# Side-chain swaps in a nanobody against an Acinetobacter nuclease-domain protein

The target is the Phage-Barnase-EndoU-ColicinE5/D-RelE like nuclease 3 domain-containing protein from Acinetobacter, or possibly one domain of it.

Target sequence: MTTINNSENLIEKVGGIDRAIALEAMLQKHAVPEGWKISIINGMWHRSSVGFTHSDLRTAISEHDEFKVGDLVVHPKFDNKKIYEIIKIKGDLFTVFYDRNSHSFRSDLRHATPSEIKAGHRLEAERHG

Starting nanobody, numbered sequentially like the target rather than by an antibody scheme: QVQLVETGGGLVQPGGSLRLSCTASGFDFRLFRMHWVRQAPGKGLEWLSSIYQLSGYPSYADSVKGRFTISRDNAKNTLYLQMNSLQPDDTAVYFCARQEYGSPSGELDYWGQGTQVTVSS

A model of the two together, with the target as the first chain:
């Protein structure tokens, strides 16, 4: 459908959703032209002949928070590391499935990343120490 | 490496039944939406059915609804297509295919080699 069919790939490549949001804000602050292509090298962005655009990043951030039936999701704040499938959405109440129907609120969920799909379960960032 | 292998094709009489199987390897099968697609002689690809990853919720093309049943056994990494009331127009090569993760348009990134189904009049 869009050039951002791999929204979660882009978010993962830039270092996660928080880094993606920070990068978007930085691109906005410096008035980086929308048509420039950008690559990330050692945590630093550069204009390049390949890569993603500011618009690609904004769309990926927007789609990260949009859920559809059939999407794979995890519960980042629970101890549970299972990957669930969304099977019904009614307002903020979601029916999700691992081996039976369960209910979650929208705020409990995020999309599984490509690395989590490869692993078969939620992967956690290091917790504070 | 991703592999999909279809089996169960063959020659049947009109009104007959066949069950196709697709065995998957090289990826976590339970986390991918799967599809059946066929190609009749001299024609393009025709989407038949899809099935969701964990819940197994199915969808069908109108041309096969009521006659074909898609299912999956995630413990065996196997996708199935039960085909009933087969007619000569169902003669085709049948493919299983995997939907690319994160593809809202439903792009199919890996395909099996296909299995021939022939319905003789």
């Amino acid at each position: 459908m869009t050039t951002i069919n791999n929204s979660e790939n882009l978010i993962e490549k830039v270092g996660g959703i928080d880094r993606a949001i920070a990068l978007e804000a930085m691109l906005q602050k410096h008035a980086v032209p929308e048509g420039w292509k950008i690559s990330i090298i050692n945590g630093m962005w550069h204009r390049s002949s390949v890569g993603f655009t500011h618009s690609d990043l904004r769309t990926a951030i927007s789609e990260h928070d949009e859920f559809k039936v059939g999407d794979l999701v995890v519960h980042p704040k629970f101890d549970n590391k299972k990957i669930y499938e969304i099977i019904k959405i009614k307002g903020d109440l979601f029916t999700v499935f691992y081996d039976r129907n369960s209910h979650s609120f929208r705020s409990d969920l995020r999309h599984a990343t490509p690395s989590e799909i490869k692993a078969g379960h939620r992967l956690e960032a290091e917790r504070h120490g | 490496q991703v592999q999909l292998v279809e089996t169960g094709g063959g020659l049947v009489q009109p009104g007959g039944s066949l069950r196709l199987s697709c065995t998957a390897s090289g990826f976590d099968f339970r986390l991918f939406r799967m599809h059946w697609v066929r190609q009749a002689p001299g024609k393009g690809l025709e989407w038949l059915s899809s099935i969701y990853q964990l819940s197994g919720y199915p969808s069908y093309a109108d041309s096969v609804k009521g006659r074909f049943t898609i299912s999956r056994d995630n413990a065996k990494n196997t996708l199935y297509l039960q085909m009933n009331s087969l007619q000569p127009d169902d003669t085709a090569v049948y493919f299983c295919a995997r939907q690319e993760y994160g593809s809202p348009s439903g792009e199919l990134d890996y395909w099996g080699q296909g299995t021939q189904v022939t319905v003789s009049s």

Every structure and binding effect we discuss is computed rather than measured.

## Trial 1: Leu31Phe+Tyr101Leu

The predicted effect of Leu31Phe+Tyr101Leu on binding is negative relative to the reference, our best design so far, which for now is the starting nanobody. There, Leu31 in CDR1 and Tyr101 in CDR3 both rest against target Leu72 and Ile117, and the tyrosine hydrogen-bonds to the backbone of target Ala112. The variant cannot be placed reliably, so we cannot see which swap does the harm.

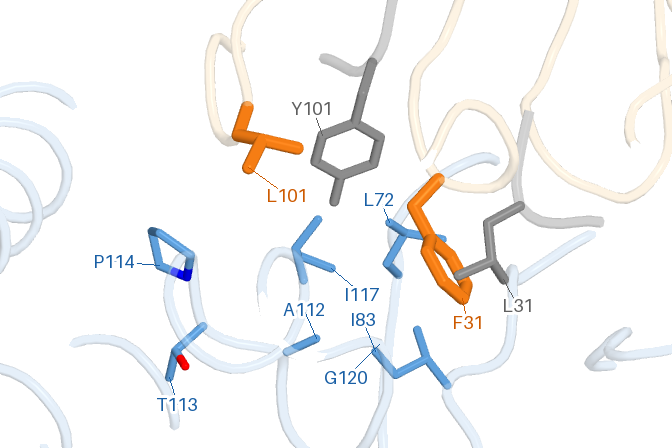
Leu31Phe+Tyr101Leu near target Leu72, Ile83, Ala112 and Ile117, with old side chains gray, new ones orange and target residues blue. Only one of the repeated predictions is pictured each time, with dashes for its possible hydrogen bonds; a bond that most other predictions lack is treated as absent in the text.

## Trial 2: Tyr52Arg

Carrying Tyr52Arg, the binder is predicted to interact with the target more strongly than the reference does. This CDR2 tyrosine lies against target Val69, Gly70 and Glu85. Arginine keeps only Glu85, and binder Gln53 loses its hydrogen bond to target Gly70. A positive charge near the glutamate may compensate, though no salt bridge appears. We carry Arg52 forward.

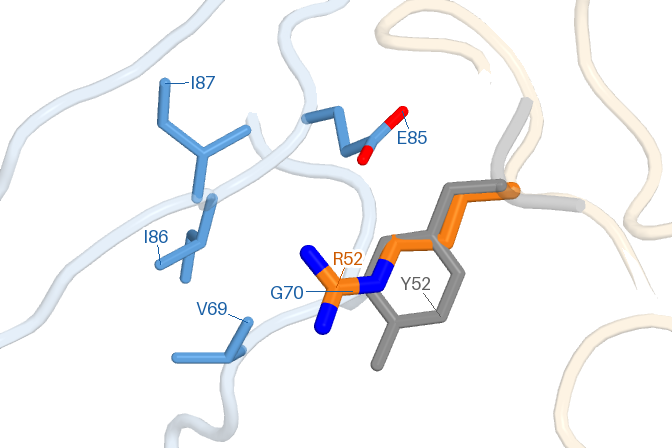
Tyr52Arg beside target Val69, Gly70 and Glu85.

## Trial 3: Gln53Leu+Leu54Met

The Gln53Leu+Leu54Met variant is expected to bind far less tightly than the reference. In the reference's CDR2, Gln53 meets target Leu72, while Leu54 nestles against target strand residues Tyr84, Glu85 and Phe97, its backbone hydrogen-bonding to Glu85. The variant has no dependable placement, perhaps because this stretch needs particular shapes as well as hydrophobicity.

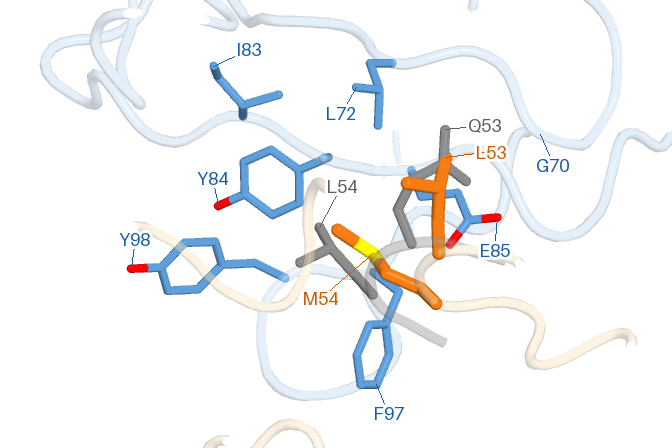
Gln53Leu+Leu54Met among target Leu72, Tyr84, Glu85 and Phe97.

## Trial 4: Leu54Ile+Gly102Ile

For Leu54Ile+Gly102Ile, the computed consequence for complex formation is a large loss. Isoleucine 54 moves a branch next to the backbone that bonds to target Glu85. Isoleucine 102 adds bulk to CDR3 where glycine makes no lasting contact. Either could distort a loop, but the modelled complex is too uncertain to tell us.

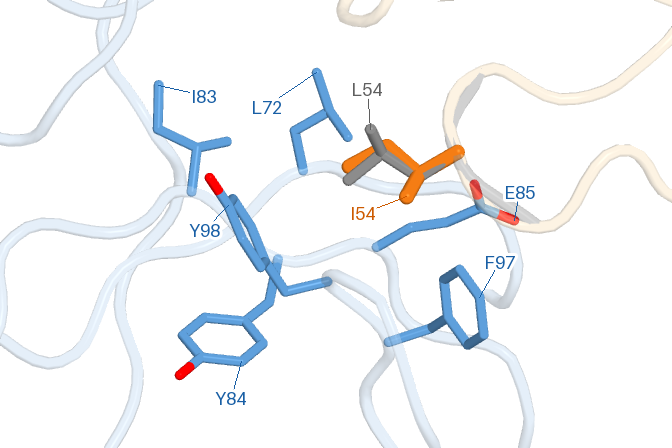
Leu54Ile near target Tyr84, Glu85 and Phe97, with the variant laid onto the earlier design's pose.

## Trial 5: Arg52Leu+Leu54Trp

Our model estimates that Arg52Leu+Leu54Trp greatly diminishes binding. Both original residues touch target Glu85, and the variant yields no trustworthy arrangement. Tryptophan may be too large for the space beside target Tyr84 and Phe97, although we cannot separate its effect from the swap at 52.

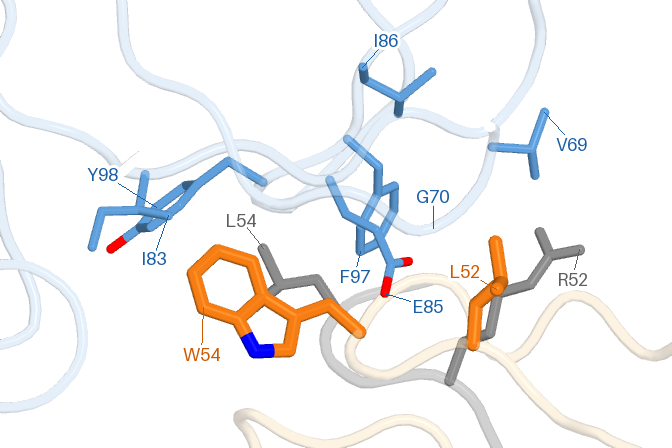
Arg52Leu+Leu54Trp with target Val69, Gly70, Glu85 and Phe97.

## Trial 6: Glu100Val

The effect of Glu100Val on binding is predicted to be negative. Neither side chain at this CDR3 position holds a steady contact with the target, and binder Gln53 even regains its hydrogen bond to the backbone of target Gly70. The contacts do not explain this loss, and the reference stands.

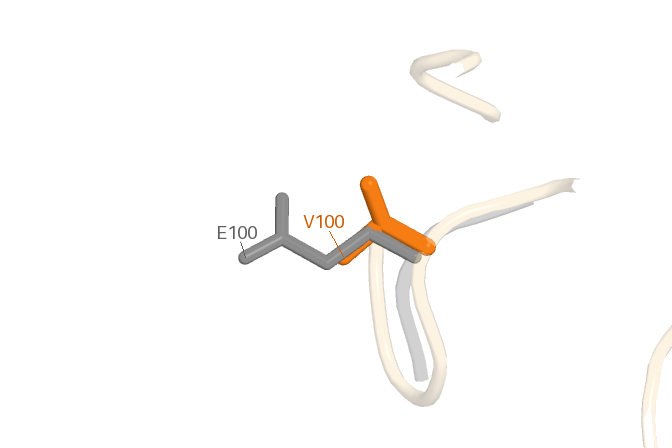
Glu100Val, with no target residue close enough to draw.

## Trial 7: Asp28Leu+Pro104Arg

With Asp28Leu+Pro104Arg, the binder forms a stronger modelled interaction than the reference. In CDR1, Asp28 grazes target Ile117 and Gly120, and leucine extends that light touch to Lys118 and Ala119, while binder Leu31 loses contact with Gly120. In CDR3, Arg104 reaches Glu8 on a target helix, where proline has no stable partner. The longer reach and positive charge may help, but neither swap is tested alone. Both join the reference.

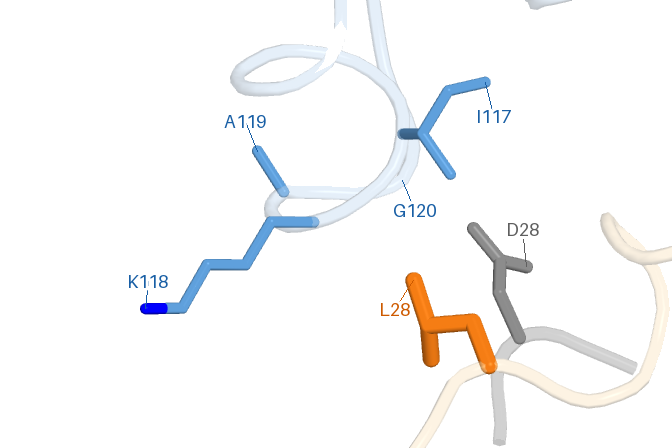
Asp28Leu alongside target Ile117, Lys118, Ala119 and Gly120.

## Trial 8: Gln53Val

The Gln53Val variant is predicted to bind much less tightly than the reference. Valine retains glutamine's contact with target Leu72 and adds Glu85, yet over in CDR1, Arg30 loses its hydrogen bond to the backbone of target Gly120. A short, branched residue here may alter how the whole binder sits.

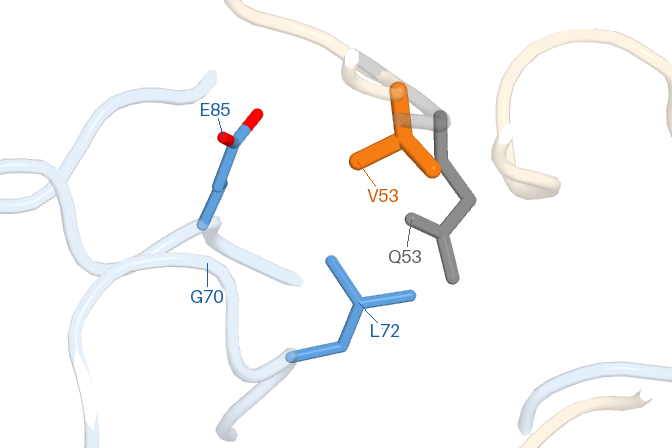
Gln53Val with target Gly70, Leu72 and Glu85.

## Trial 9: Tyr101His

Tyr101His brings a computed loss in complex formation. Tyrosine covers target Leu72, Ala112, Pro114 and Ile117 and hydrogen-bonds to the Ala112 backbone. Histidine holds only Pro114 and Ile117, and the binder shifts. The smaller, more polar ring probably cannot span this hydrophobic patch and reach the backbone too.

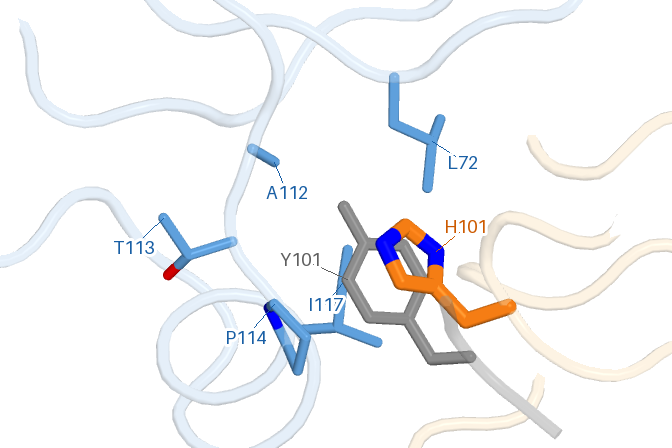
Tyr101His against target Leu72, Ala112, Pro114 and Ile117.

## Trial 10: Leu28Tyr+Arg104Asn

Our model estimates that Leu28Tyr+Arg104Asn leaves binding about unchanged. Where leucine only brushes the target, Tyr28 settles against Lys118, Ala119 and Gly120 and hydrogen-bonds to the Ala119 backbone. Binder Leu31 recovers target Gly120, and binder Arg52 forms a salt bridge with target Glu85. However, Asn104 gives up target Glu8. Gains and losses may cancel, and we keep the reference.

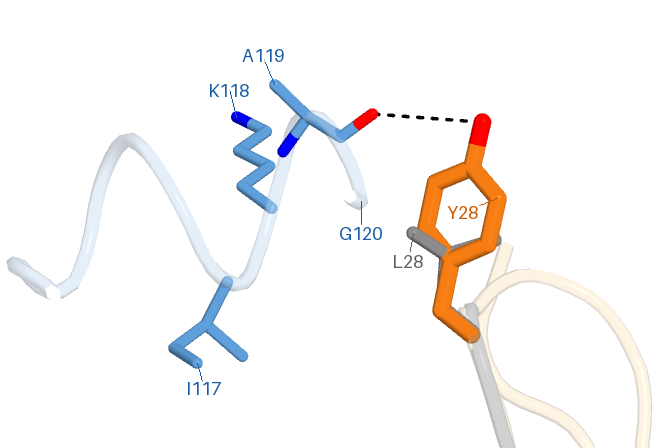
Leu28Tyr near target Lys118, Ala119 and Gly120, with the old binder laid onto the new pose.

## Trial 11: Ser105Gly

The predicted effect of Ser105Gly on binding is neutral. Neither residue at this CDR3 position engages the target consistently. The backbone of binder Tyr101 picks up a hydrogen bond to target Asn6 without evident benefit, so serine stays.

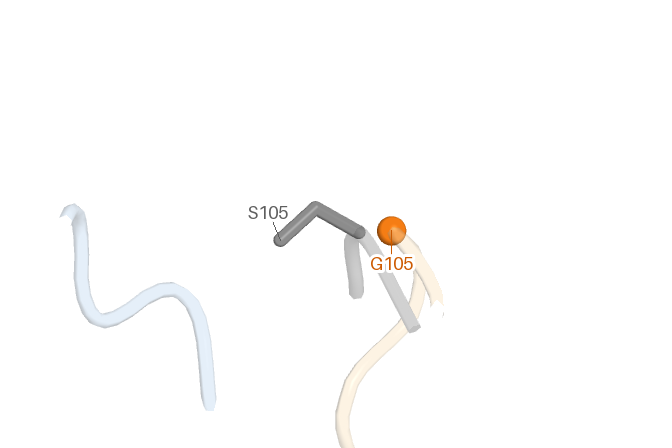
Ser105Gly, with the old binder laid onto the new pose and no target residue near enough to draw.

## Trial 12: Arg52Met+Glu100Val

Carrying Arg52Met+Glu100Val, the binder is expected to hold the target more strongly than the reference does. Position 52 trades target Glu85 for Gly70, while position 100 still has no steady partner. Elsewhere, binder Gln53 and Arg104 gain hydrogen bonds to the target backbone at Gly70 and Glu66, respectively, and binder Ser55 meets target Phe97.

Remember that Glu100Val alone is unfavorable in an earlier design. That hints that flexible methionine helps its neighbors settle, but valine could behave differently in this background. The pair enters the reference together.

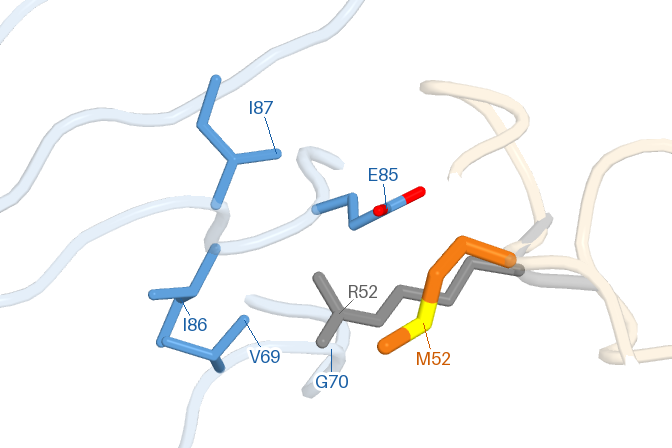
Arg52Met beside target Val69, Gly70 and Glu85.

## Trial 13: Gly102Tyr+Ser105Ile

The Gly102Tyr+Ser105Ile variant binds less tightly than the reference in our predictions. The small originals skim target Glu8 and Ile4, respectively. Now Tyr102 leans on target Glu12, and Ile105 on Asn5 and Glu8, but binder Gln53 loses target Leu72 and binder Tyr101 no longer rests on Ala112. Extra bulk in CDR3 may buy peripheral contacts at the expense of central ones.

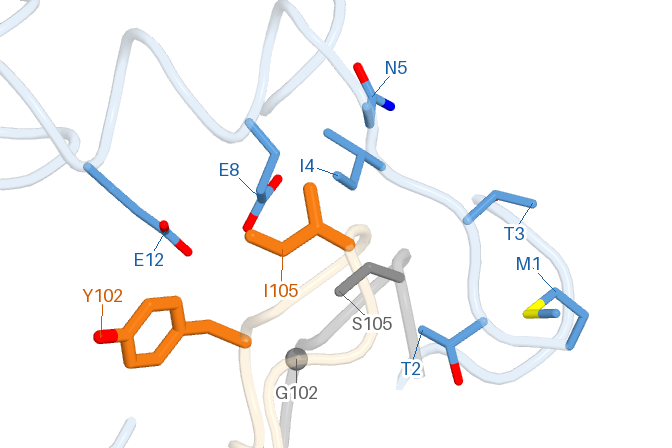
Gly102Tyr+Ser105Ile near target Ile4, Asn5, Glu8 and Glu12.

## Trial 14: Leu31Phe+Gln53Gly

For Leu31Phe+Gln53Gly, the modelled consequence for complex formation is a loss. Phe31 keeps target Leu72, Ile83 and Ile117 and adds Gly120. Gly53 bonds through its backbone to target Glu85 but lacks glutamine's hold on Gly70 and Leu72. Binder Tyr101 gains a hydrogen bond to the target's Leu72 backbone, yet binder Arg30 loses its bond to Gly120, and binder Arg104 approaches the like-charged target Lys68. Lost bonds and repulsion could both contribute.

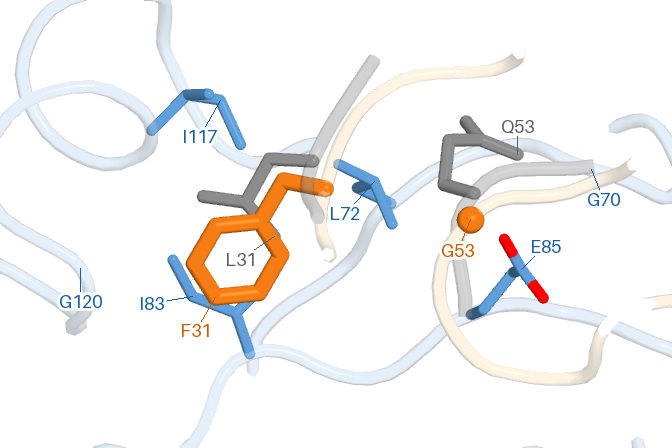
Leu31Phe+Gln53Gly among target Gly70, Leu72, Ile83, Glu85 and Ile117.

## Trial 15: Leu28Asn+Ser105Asn

Our model estimates that Leu28Asn+Ser105Asn makes little difference to binding. Asn28 replaces leucine's glancing contacts with hydrogen bonds to the backbone of target Ile117 and Lys118, while Asn105 loses serine's faint touch on target Ile4. The new bonds may only repay the cost of displacing water. The reference is unchanged.

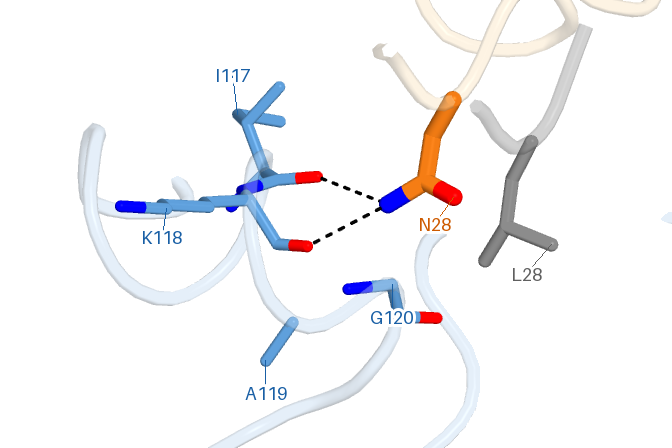
Leu28Asn alongside target Ile117, Lys118, Ala119 and Gly120.

## Trial 16: Leu31Met+Ser55Thr

The computed effect of Leu31Met+Ser55Thr on binding is negative. Met31 keeps target Ile83 and Ile117 but lets go of Leu72. In CDR2, Thr55 preserves serine's hydrogen bonds to target Glu85 and adds packing against Glu85 and Ile87, while binder Gln53 loses its bond to target Gly70. Poorer coverage at 31 or crowding by threonine's methyl group could be responsible.

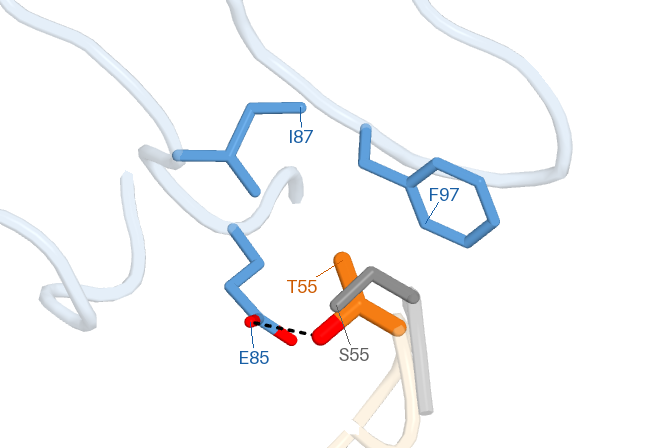
Ser55Thr with target Glu85, Ile87 and Phe97.

## Trial 17: Met52Val

With Met52Val, the binder's predicted interaction is weaker than that of the reference. Methionine lies against Gly70 in a target loop, whereas valine touches target Glu85. Tyrosine also contacts Gly70 and still trails arginine, so that contact cannot be the whole story. A long, flexible side chain may simply fit best here.

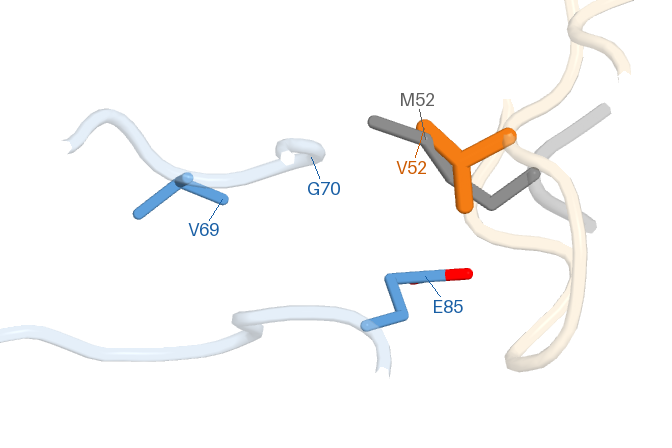
Met52Val beside target Val69, Gly70 and Glu85.

## Trial 18: Leu28Phe+Ser55Gln

The Leu28Phe+Ser55Gln variant is expected to bind far less tightly than the reference, and its position on the target is unresolved. In the reference, Leu28 makes only light contact, whereas Ser55 hydrogen-bonds to target Glu85 through backbone and side chain. Glutamine may be too long for that arrangement, though this pair does not isolate it.

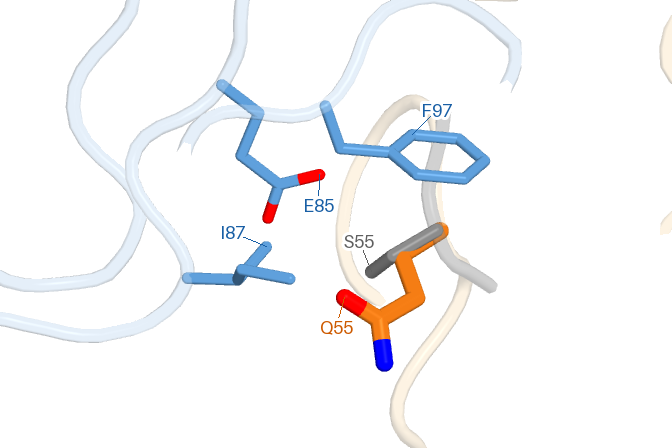
Ser55Gln near target Glu85, Ile87 and Phe97.

## Asp28Leu+Tyr52Met+Glu100Val+Pro104Arg

The highest-ranked design in our series is the one from trial 12. It is predicted to bind far better than the start, with a confidently modelled interface.

Its sequence: QVQLVETGGGLVQPGGSLRLSCTASGFLFRLFRMHWVRQAPGKGLEWLSSIMQLSGYPSYADSVKGRFTISRDNAKNTLYLQMNSLQPDDTAVYFCARQVYGSRSGELDYWGQGTQVTVSS

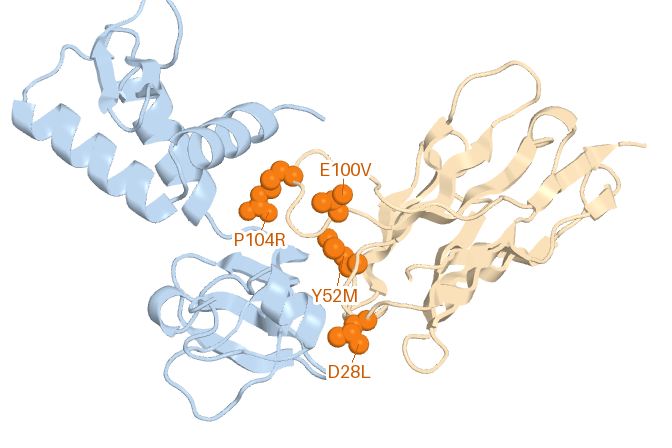
The whole final complex, with the target pale blue, the binder pale orange and side chains that differ from the start as orange spheres.

So what does this target want? The predictions favor hydrophobic cover around its Leu72, Ile83, Pro114 and Ile117, supplied by binder Leu31, Phe32 and Tyr101. Tyr101 and Arg30 also hydrogen-bond to the target backbone, at Ala112 and Gly120 respectively.

In CDR2, they favor a long, flexible residue at 52, glutamine at 53 to reach target Gly70, leucine at 54 against target Tyr84 and Phe97, and a small serine at 55 to bond with target Glu85. In the best design, binder Arg104 adds a salt bridge to target Asp71, a hydrogen bond to the Glu66 backbone and contacts with Ile4 and Lys68, though its own contribution is never isolated. Binder positions 28 and 105 appear more tolerant.

The predictions argue against valine at 52 or 53, a smaller ring at 101, and combined bulk at 102 and 105. Every variant replacing Leu54 fares much worse, although each carries a second swap. Above all, they favor preserving the central contacts, because new ones at the edge need not make up for disturbing them.